# Mutations at the interface between a nanobody and NrdH-redoxin

The target was NrdH-redoxin from the FCB group: MKKVTIYSKPDCHLCDIAKERVLNVQKRVPFELEMVDIRGTQVLFDRYCEKIPVVAIDEQEIFVYRVSEKVLEKKLQE

The starting nanobody, numbered sequentially rather than by an antibody scheme, was: QVQLVESGGGLVQPGGSLRLSCAASGFSIEDYAMGWYRQAPGKQRELVARFVSDGFTFYADSVKGRFTISGDNAKNTVYLQMNSLKPEDTAVYYCNALDISDGILESLKTYWGQGTQVTVSS

The predicted pose of the binder on its target:
């Protein structure tokens, strides 16, 4: 089963939109969802503070800022 | 065709202010991640500020509280208001646009303006 990770933080409107879109895809395609708050470590913050949300599939970064449900669904079935 | 035209650079004393403009054509700034980068002589180009109309704004630590990025959708123009300028802010400032319509990192299309010089000197 694939794992989708959303790198985000509180008070991030784009992150909320991205999560909503990822959850919509999850209704159709099974995967594990992990939410990661980038404020959790300095390494995460340094990597992502300029670009959130970032959405990864099995730790491979695929999307930045916005998520396409169609493309996410396709990527999960590859 | 996509074009980004910067203006508003110049010579200013420390503590002064400048407002940079980036007039965009060939796309709507609402659909792109807009940004300002700067490059000082002998240094790599660095991100100064990023703006996505859906509610994302980023500022480099070196400019937080002094610089403000904003957009005017009616004029299709992005601004960088630079206050309390320091000699360390001296650089060529570049407007940048990222096509984020599908958000795919691997295939992001990016566009750059020609740059505008900002010099902060006594």
């Amino acid at each position: 089963m694939k794992k989708v990770t959303i790198y985000s933080k509180p008070d991030c409107h784009l992150c909320d939109i991205a999560k909503e879109r990822v959850l919509n895809v999850q209704k159709r395609v099974p995967f594990e969802l992990e939410m990661v708050d980038i404020r959790g470590t300095q390494v995460l913050f340094d990597r992502y503070c300029e670009k959130i949300p970032v959405v990864a599939i099995d730790e491979q970064e695929i999307f930045v800022y916005r998520v396409s449900e169609k493309v996410l669904e396709k990527k999960l079935q590859e | 065709q996509v074009q980004l035209v910067e203006s508003g650079g110049g010579l200013v004393q420390p503590g002064g202010s400048l407002r940079l403009s980036c007039a965009a054509s060939g796309f709507s700034i609402e659909d792109y991640a807009m940004g300002w980068y700067r490059q000082a002589p002998g240094k790599q180009r660095e991100l100064v500020a990023r703006f996505v109309s859906d509610g994302f704004t980023f500022y480099a630590d070196s400019v937080k509280g002094r610089f403000t990025i904003s957009g005017d959708n009616a004029k299709n123009t992005v601004y960088l208001q630079m206050n309390s300028l320091k000699p360390e802010d001296t650089a060529v400032y570049y407007c940048n646009a990222l096509d984020i319509s599908d958000g795919i990192l691997e295939s992001l299309k990016t566009y750059w303006g020609q740059g505008t010089q900002v010099t902060v000197s006594s």

All structures and changes in binding described here were computed predictions, and none was checked by experiment.

## Step 1: E30R and I104V

In the starting binder, E30 of CDR1 made a backbone hydrogen bond to target R66, and I104 of CDR3 rested against target F63 and V71. The pair of mutations was predicted to be beneficial, and the variant became the incumbent. Both new residues kept these contacts, while binder L105 gained packing against target I62 and F63. The smaller valine may have let CDR3 settle closer, although its effect could not be separated from that of E30R.

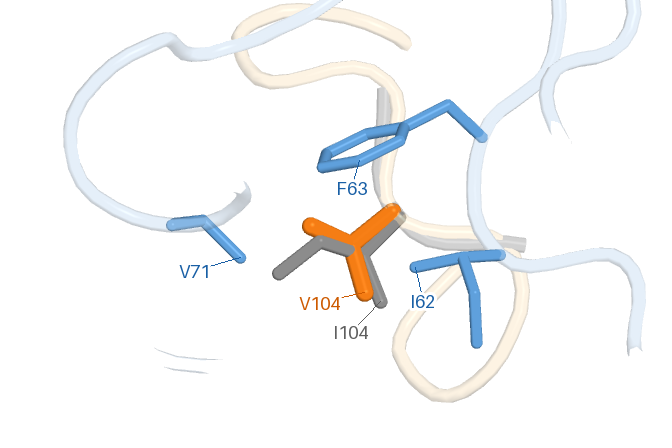
I104V beside target I62, F63 and V71, with the old side chain in gray, the new one in orange and target residues in blue. Throughout, dashed lines are the polar contacts of just the one model drawn; the text follows the consensus of the predictions, so the two can differ.

## Step 2: D54Q, I100M and D102E

In the incumbent, I100 packed against target Y65 and R66. Binder D54 now only grazed target H13 and L14, and D102 lightly touched target F63 and R66 to S68. Together the mutations were predicted to be strongly deleterious, and they were discarded. The contacts hardly changed, apart from E102 brushing target V71, and did not explain the loss.

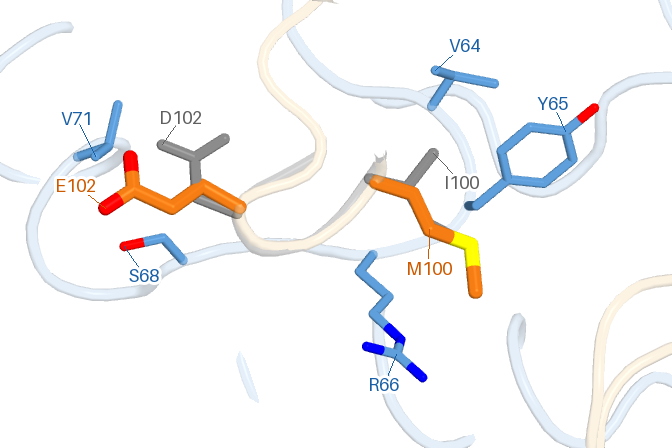
D102E and I100M with target V64, Y65, R66, S68 and V71.

## Step 3: I100Y and G103Y

Tyrosines replaced binder I100, which lay against target Y65 and R66, and G103, which shared a main-chain hydrogen bond with target V64. A strongly deleterious effect was predicted, so the incumbent stayed. The variant could not be placed reliably on the target. Glycine permits a close approach between backbones, which a bulky ring may have obstructed.

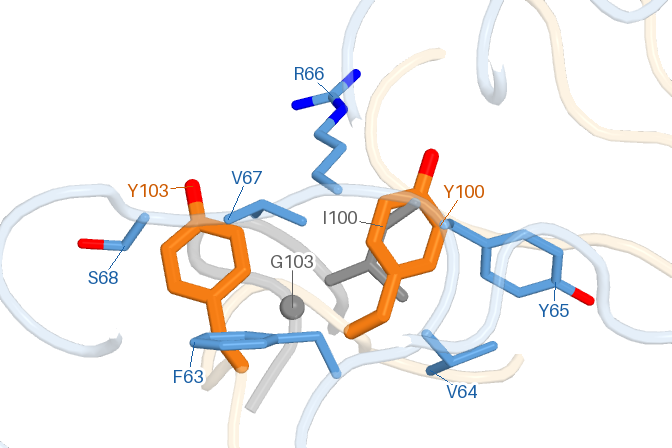
G103Y and I100Y along the target segment from F63 to S68.

## Step 4: I100V and E106K

This step shortened binder I100, next to target Y65 and R66, and reversed the charge of E106, which formed a salt bridge with target K75. The combination was rejected, being predicted to be highly deleterious. V100 kept the same partners, but K106 merely skimmed target Q60, and binder L105 lost its packing against target I62 and F63. Replacing an attraction to target K75 with a like charge was a plausible cause.

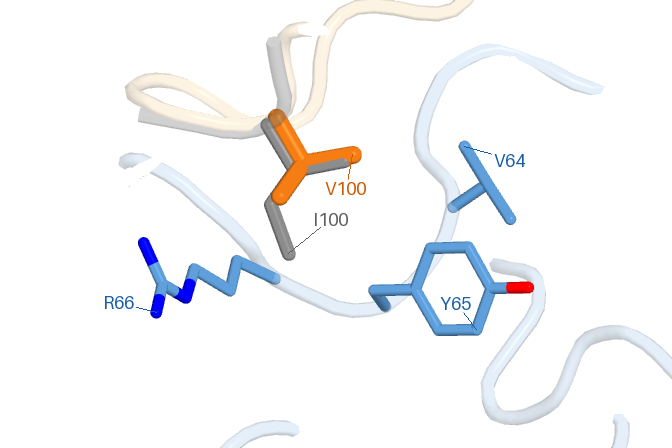
I100V beside target V64, Y65 and R66.

## Step 5: R30G, R50P and G103V

Binder R30 and G103 made backbone hydrogen bonds to target R66 and V64, respectively, while R50 of CDR2 had marginal contact with target Y65. Their replacement was predicted to be severely deleterious and was not kept. No dependable model of the complex emerged. Valine may have crowded the backbone pairing at position 103, or proline may have distorted the strand leading into CDR2.

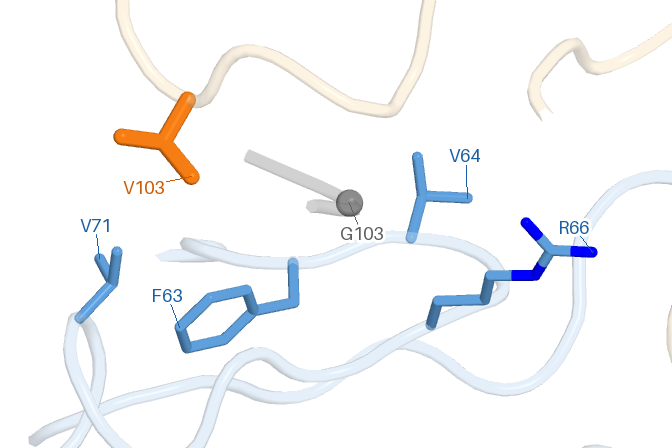
G103V, laid onto the incumbent's pose, with target F63, V64, R66 and V71.

## Step 6: F56Y and F58Y

Each mutation added a hydroxyl to a CDR2 ring. Binder F56 sat among target L14, E50, I52 and Y65, and F58 lay against target C49 and E50. The change was predicted to be deleterious, leaving the incumbent in place. Y58 preserved its contacts, whereas Y56 lost target E50 and I52, and binder V52 parted from target Y65. This suggested that the largely nonpolar site around position 56 was the less tolerant of a hydroxyl.

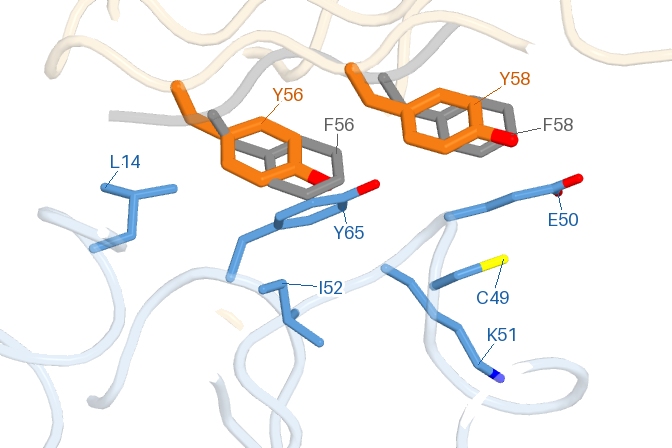
F56Y and F58Y with target L14, C49, E50, I52 and Y65.

## Step 7: D102E and E106Y

Binder D102 lay loosely against target F63 and R66 to S68, and E106 was paired with target K75. Predicted to be strongly deleterious, the mutations were dropped. E102 again brushed target V71, while Y106 gave up the salt bridge for a faint contact with target I62. The lost charge pair was a likely reason, although D102E had also been part of the large decline in step 2.

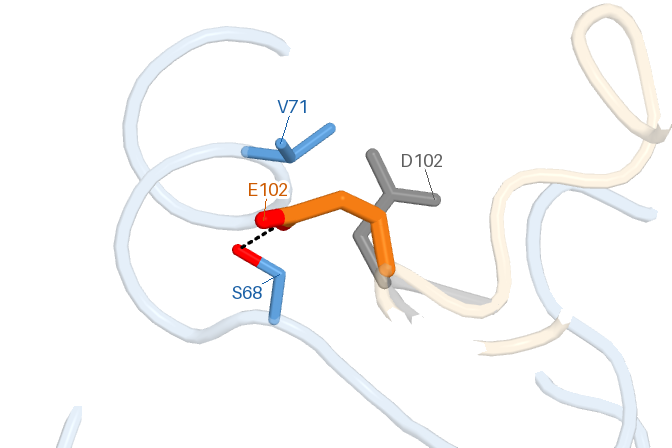
D102E near target S68 and V71.

## Step 8: R30E and I100M

Binder R30, hydrogen-bonded through its backbone to target R66, reverted to glutamate, and methionine replaced I100 against target Y65 and R66. The predicted effect was markedly deleterious, and the incumbent stood. Both positions retained their partners, so the contacts offered no explanation. A flexible methionine may have fitted less well than the branched isoleucine, but the reversion could also have contributed.

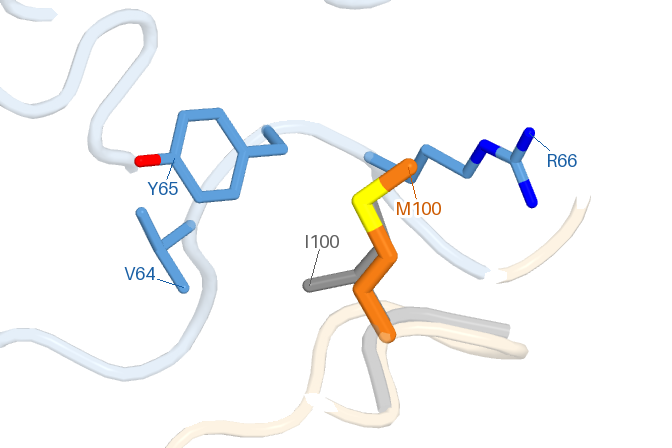
I100M beside target V64, Y65 and R66.

## Step 9: D54E, F58Y and S101T

Binder D54 grazed target H13 and L14, F58 packed against target C49 and E50, and S101 just reached target R66. This set was predicted to be beneficial, and all three mutations entered the incumbent. E54 packed against target L14 and formed a salt bridge with target R66, while Y58 and T101 behaved like their predecessors. The extra reach of glutamate was the most apparent explanation, though it was not tested alone.

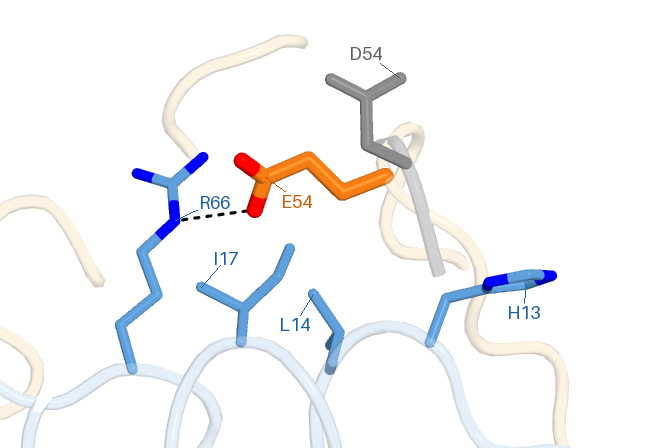
D54E with target H13, L14, I17 and R66.

## Step 10: S53L and L108M

Binder S53 had no persistent contact with the target, and L108 leaned on target V64. The prediction was for a beneficial effect, and both mutations were carried forward. L53 likewise found no stable partner, and M108 touched target V64 only lightly. The contacts therefore did not account for the gain, which might have come from loop conformation.

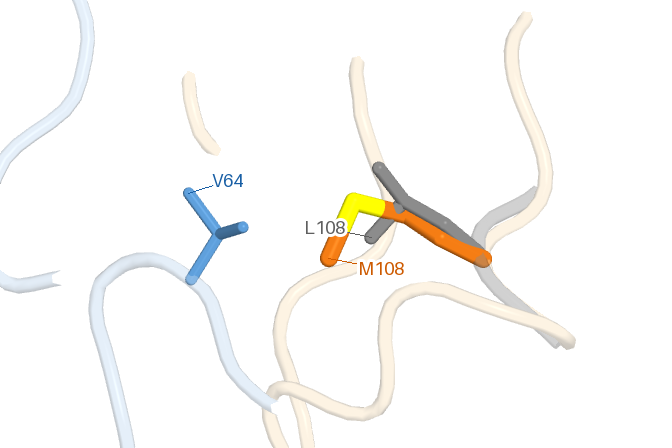
L108M next to target V64.

## Step 11: F56I and D102P

In the incumbent, F56 was seated against target E50, I52 and Y65, while D102 skimmed target F63 and R66 to S68. These mutations were predicted to be highly deleterious and were set aside. The variant's position on the target was too uncertain for contacts to be assigned. Either losing the broad aromatic face or constraining CDR3 with proline could have been responsible.

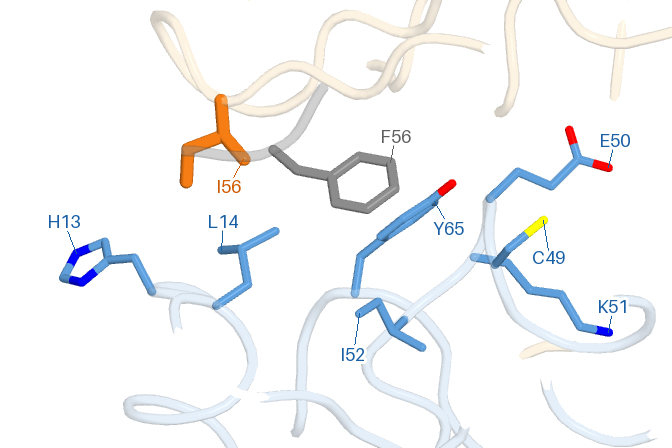
F56I among target residues including L14, E50, I52 and Y65.

## Step 12: V52I, E54D and F56Y

Binder V52 contacted target L14 and Y65, E54 engaged target L14 and R66, and F56 met target E50, I52 and Y65. These conservative mutations were predicted to be deleterious and were not adopted. D54 kept both the packing and the salt bridge, but binder I52 lost target L14. Y56 lay against target L14 and Y65 and hydrogen-bonded to the backbone of target E50, while binder R50 gained packing and a hydrogen bond with target Y65. As in step 6, Y56 did not pack against target I52, and the new polar contacts apparently failed to compensate for the altered fit.

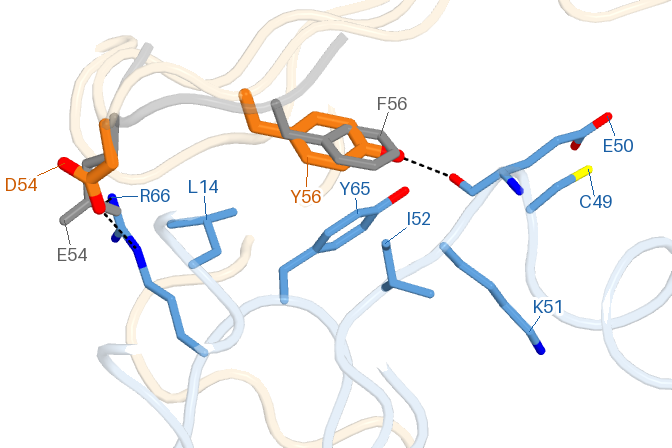
F56Y and E54D with target L14, E50, I52, Y65 and R66.

## Step 13: V52R, F56Q and E106K

Binder V52 and F56 together covered target L14, E50, I52 and Y65, and E106 bridged to target K75. The outcome was predicted to be severely deleterious, and the incumbent was retained. No reliable bound arrangement was found. Polar side chains probably suited the hydrophobic patch poorly, and lysine could not have paired with target K75.

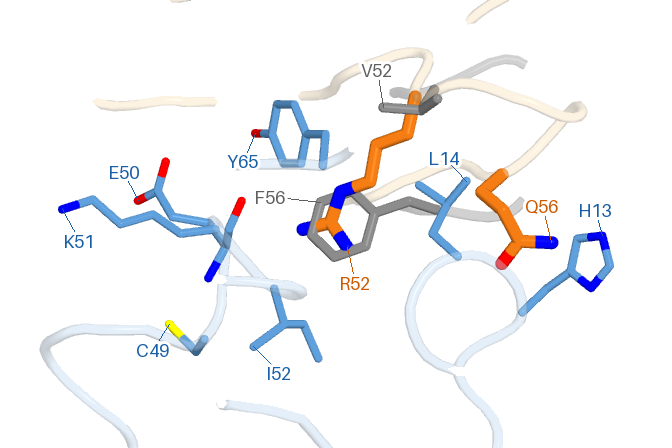
V52R and F56Q near target L14, E50, I52 and Y65.

## Step 14: F56I, D102S and L105K

Binder F56 rested on target E50, I52 and Y65, and D102 grazed target F63 and R66 to S68. Binder L105 packed against target E61 and V64 and shared a main-chain hydrogen bond with target I62. The mutations were predicted to be strongly deleterious and were discarded.

K105 kept the hydrogen bond and the contact with target V64, and formed a salt bridge with target E61, but it also approached the positive target K51. I56 shifted to target H13 and L14. Elsewhere, binder R50 gained contacts with target Y65, and E54 with target I17. However, binder V52 lost target Y65, and the salt bridges from binder D31 and E106 to target R66 and K75 disappeared. Repulsion and these scattered losses seemed to outweigh the gains.

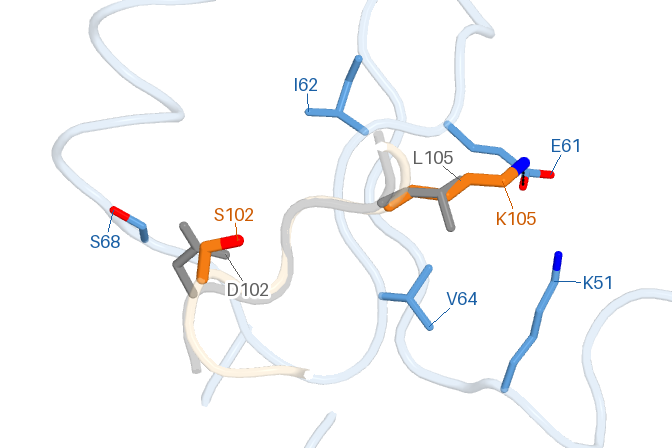
L105K and D102S with target K51, E61, I62, V64 and S68.

## Step 15: Y58F and L105A

Binder Y58, against target C49 and E50, lost its hydroxyl, and L105, against target E61 and V64, was cut back to alanine. A deleterious effect was predicted, and neither mutation was kept. F58 held the same contacts, whereas A105 retained only the main-chain bond to target I62. The missing leucine packing was the likelier cause.

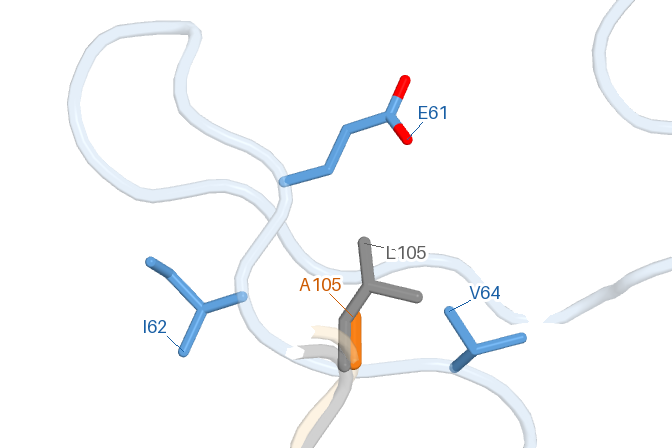
L105A beside target E61, I62 and V64.

## Step 16: D31N and L105F

Binder D31 formed a salt bridge with target R66, and L105 lay against target E61 and V64. This pair was predicted to be markedly deleterious, so the incumbent remained. N31 made only a hydrogen bond to target R66, while F105 kept target I62 and V64 as partners but lost E61. Both the neutralized charge and the rigid, larger ring may have been costly.

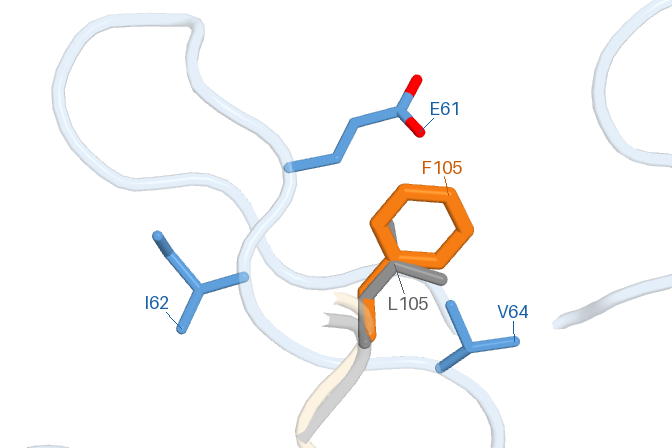
L105F beside target E61, I62 and V64.

## Step 17: E54D and Y58N

Binder E54 touched target L14 and paired with target R66, while Y58 covered target C49 and E50. Shortening both was predicted to be strongly deleterious, and the variant was rejected. D54 lost the salt bridge and only grazed target H13 and L14, and N58 kept target E50 alone. Binder A33 also lost target Y65, although M108 gained packing against target V64. Since aspartate had sustained the salt bridge in step 12, removing the ring at position 58 may have helped to loosen this region.

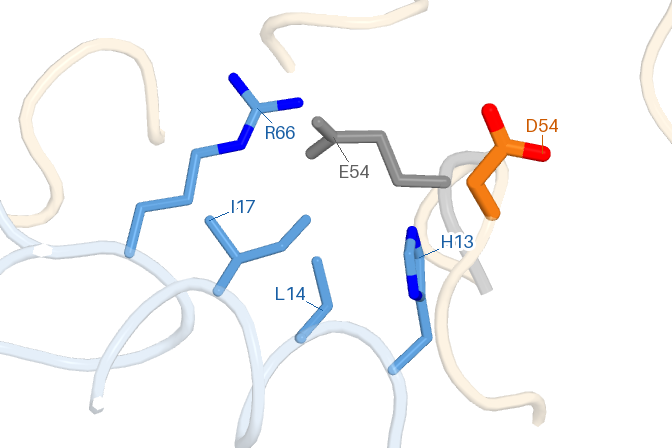
E54D with target H13, L14, I17 and R66.

## The resulting design and the target's preferences

The best design was the incumbent from step 10, carrying E30R, S53L, D54E, F58Y, S101T, I104V and L108M. Relative to the starting nanobody, these mutations together were predicted to be strongly beneficial, and the interface was modelled with confidence.

Its sequence was: QVQLVESGGGLVQPGGSLRLSCAASGFSIRDYAMGWYRQAPGKQRELVARFVLEGFTYYADSVKGRFTISGDNAKNTVYLQMNSLKPEDTAVYYCNALDITDGVLESMKTYWGQGTQVTVSS

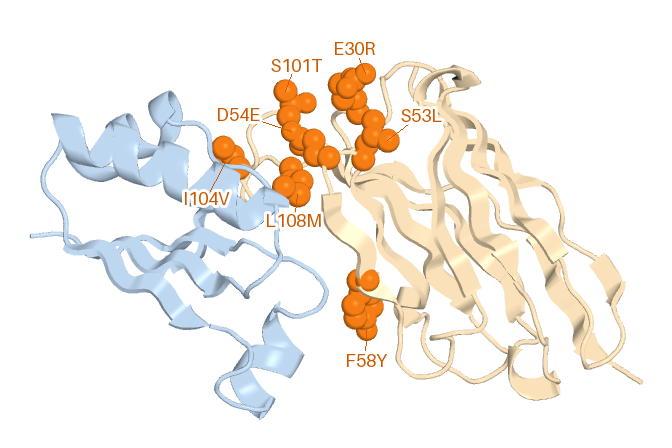
The final complex, with the target in pale blue, the binder in pale orange and side chains that differ from the start as orange spheres.

The predictions favored a binder whose CDR3 paired with the backbone of target I62 and V64 through L105 and G103. Aliphatic side chains supported this pairing: I100 against target Y65 and R66, V104 against target F63 and V71, and L105 against target E61 and V64. In CDR2, the preferred cover for target L14, I52 and Y65 was valine at 52 with phenylalanine at 56, while either phenylalanine or tyrosine at 58 suited target C49 and E50. Binder A33 and L47 added packing against target Y65 and E50, respectively. Acidic residues were favored opposite the target's positive charges, with D31 and E54 meeting target R66 and E106 meeting target K75.

The predictions disfavored variants that put a side chain at binder position 103, replaced I100, F56 or L105, removed the ring at 58, or gave up the negative charge at 31 or 106. Every variant that altered D102 also fared poorly, despite that residue's light contacts. Because mutations were always made in combination, these preferences were inferred from recurring patterns rather than established for single residues.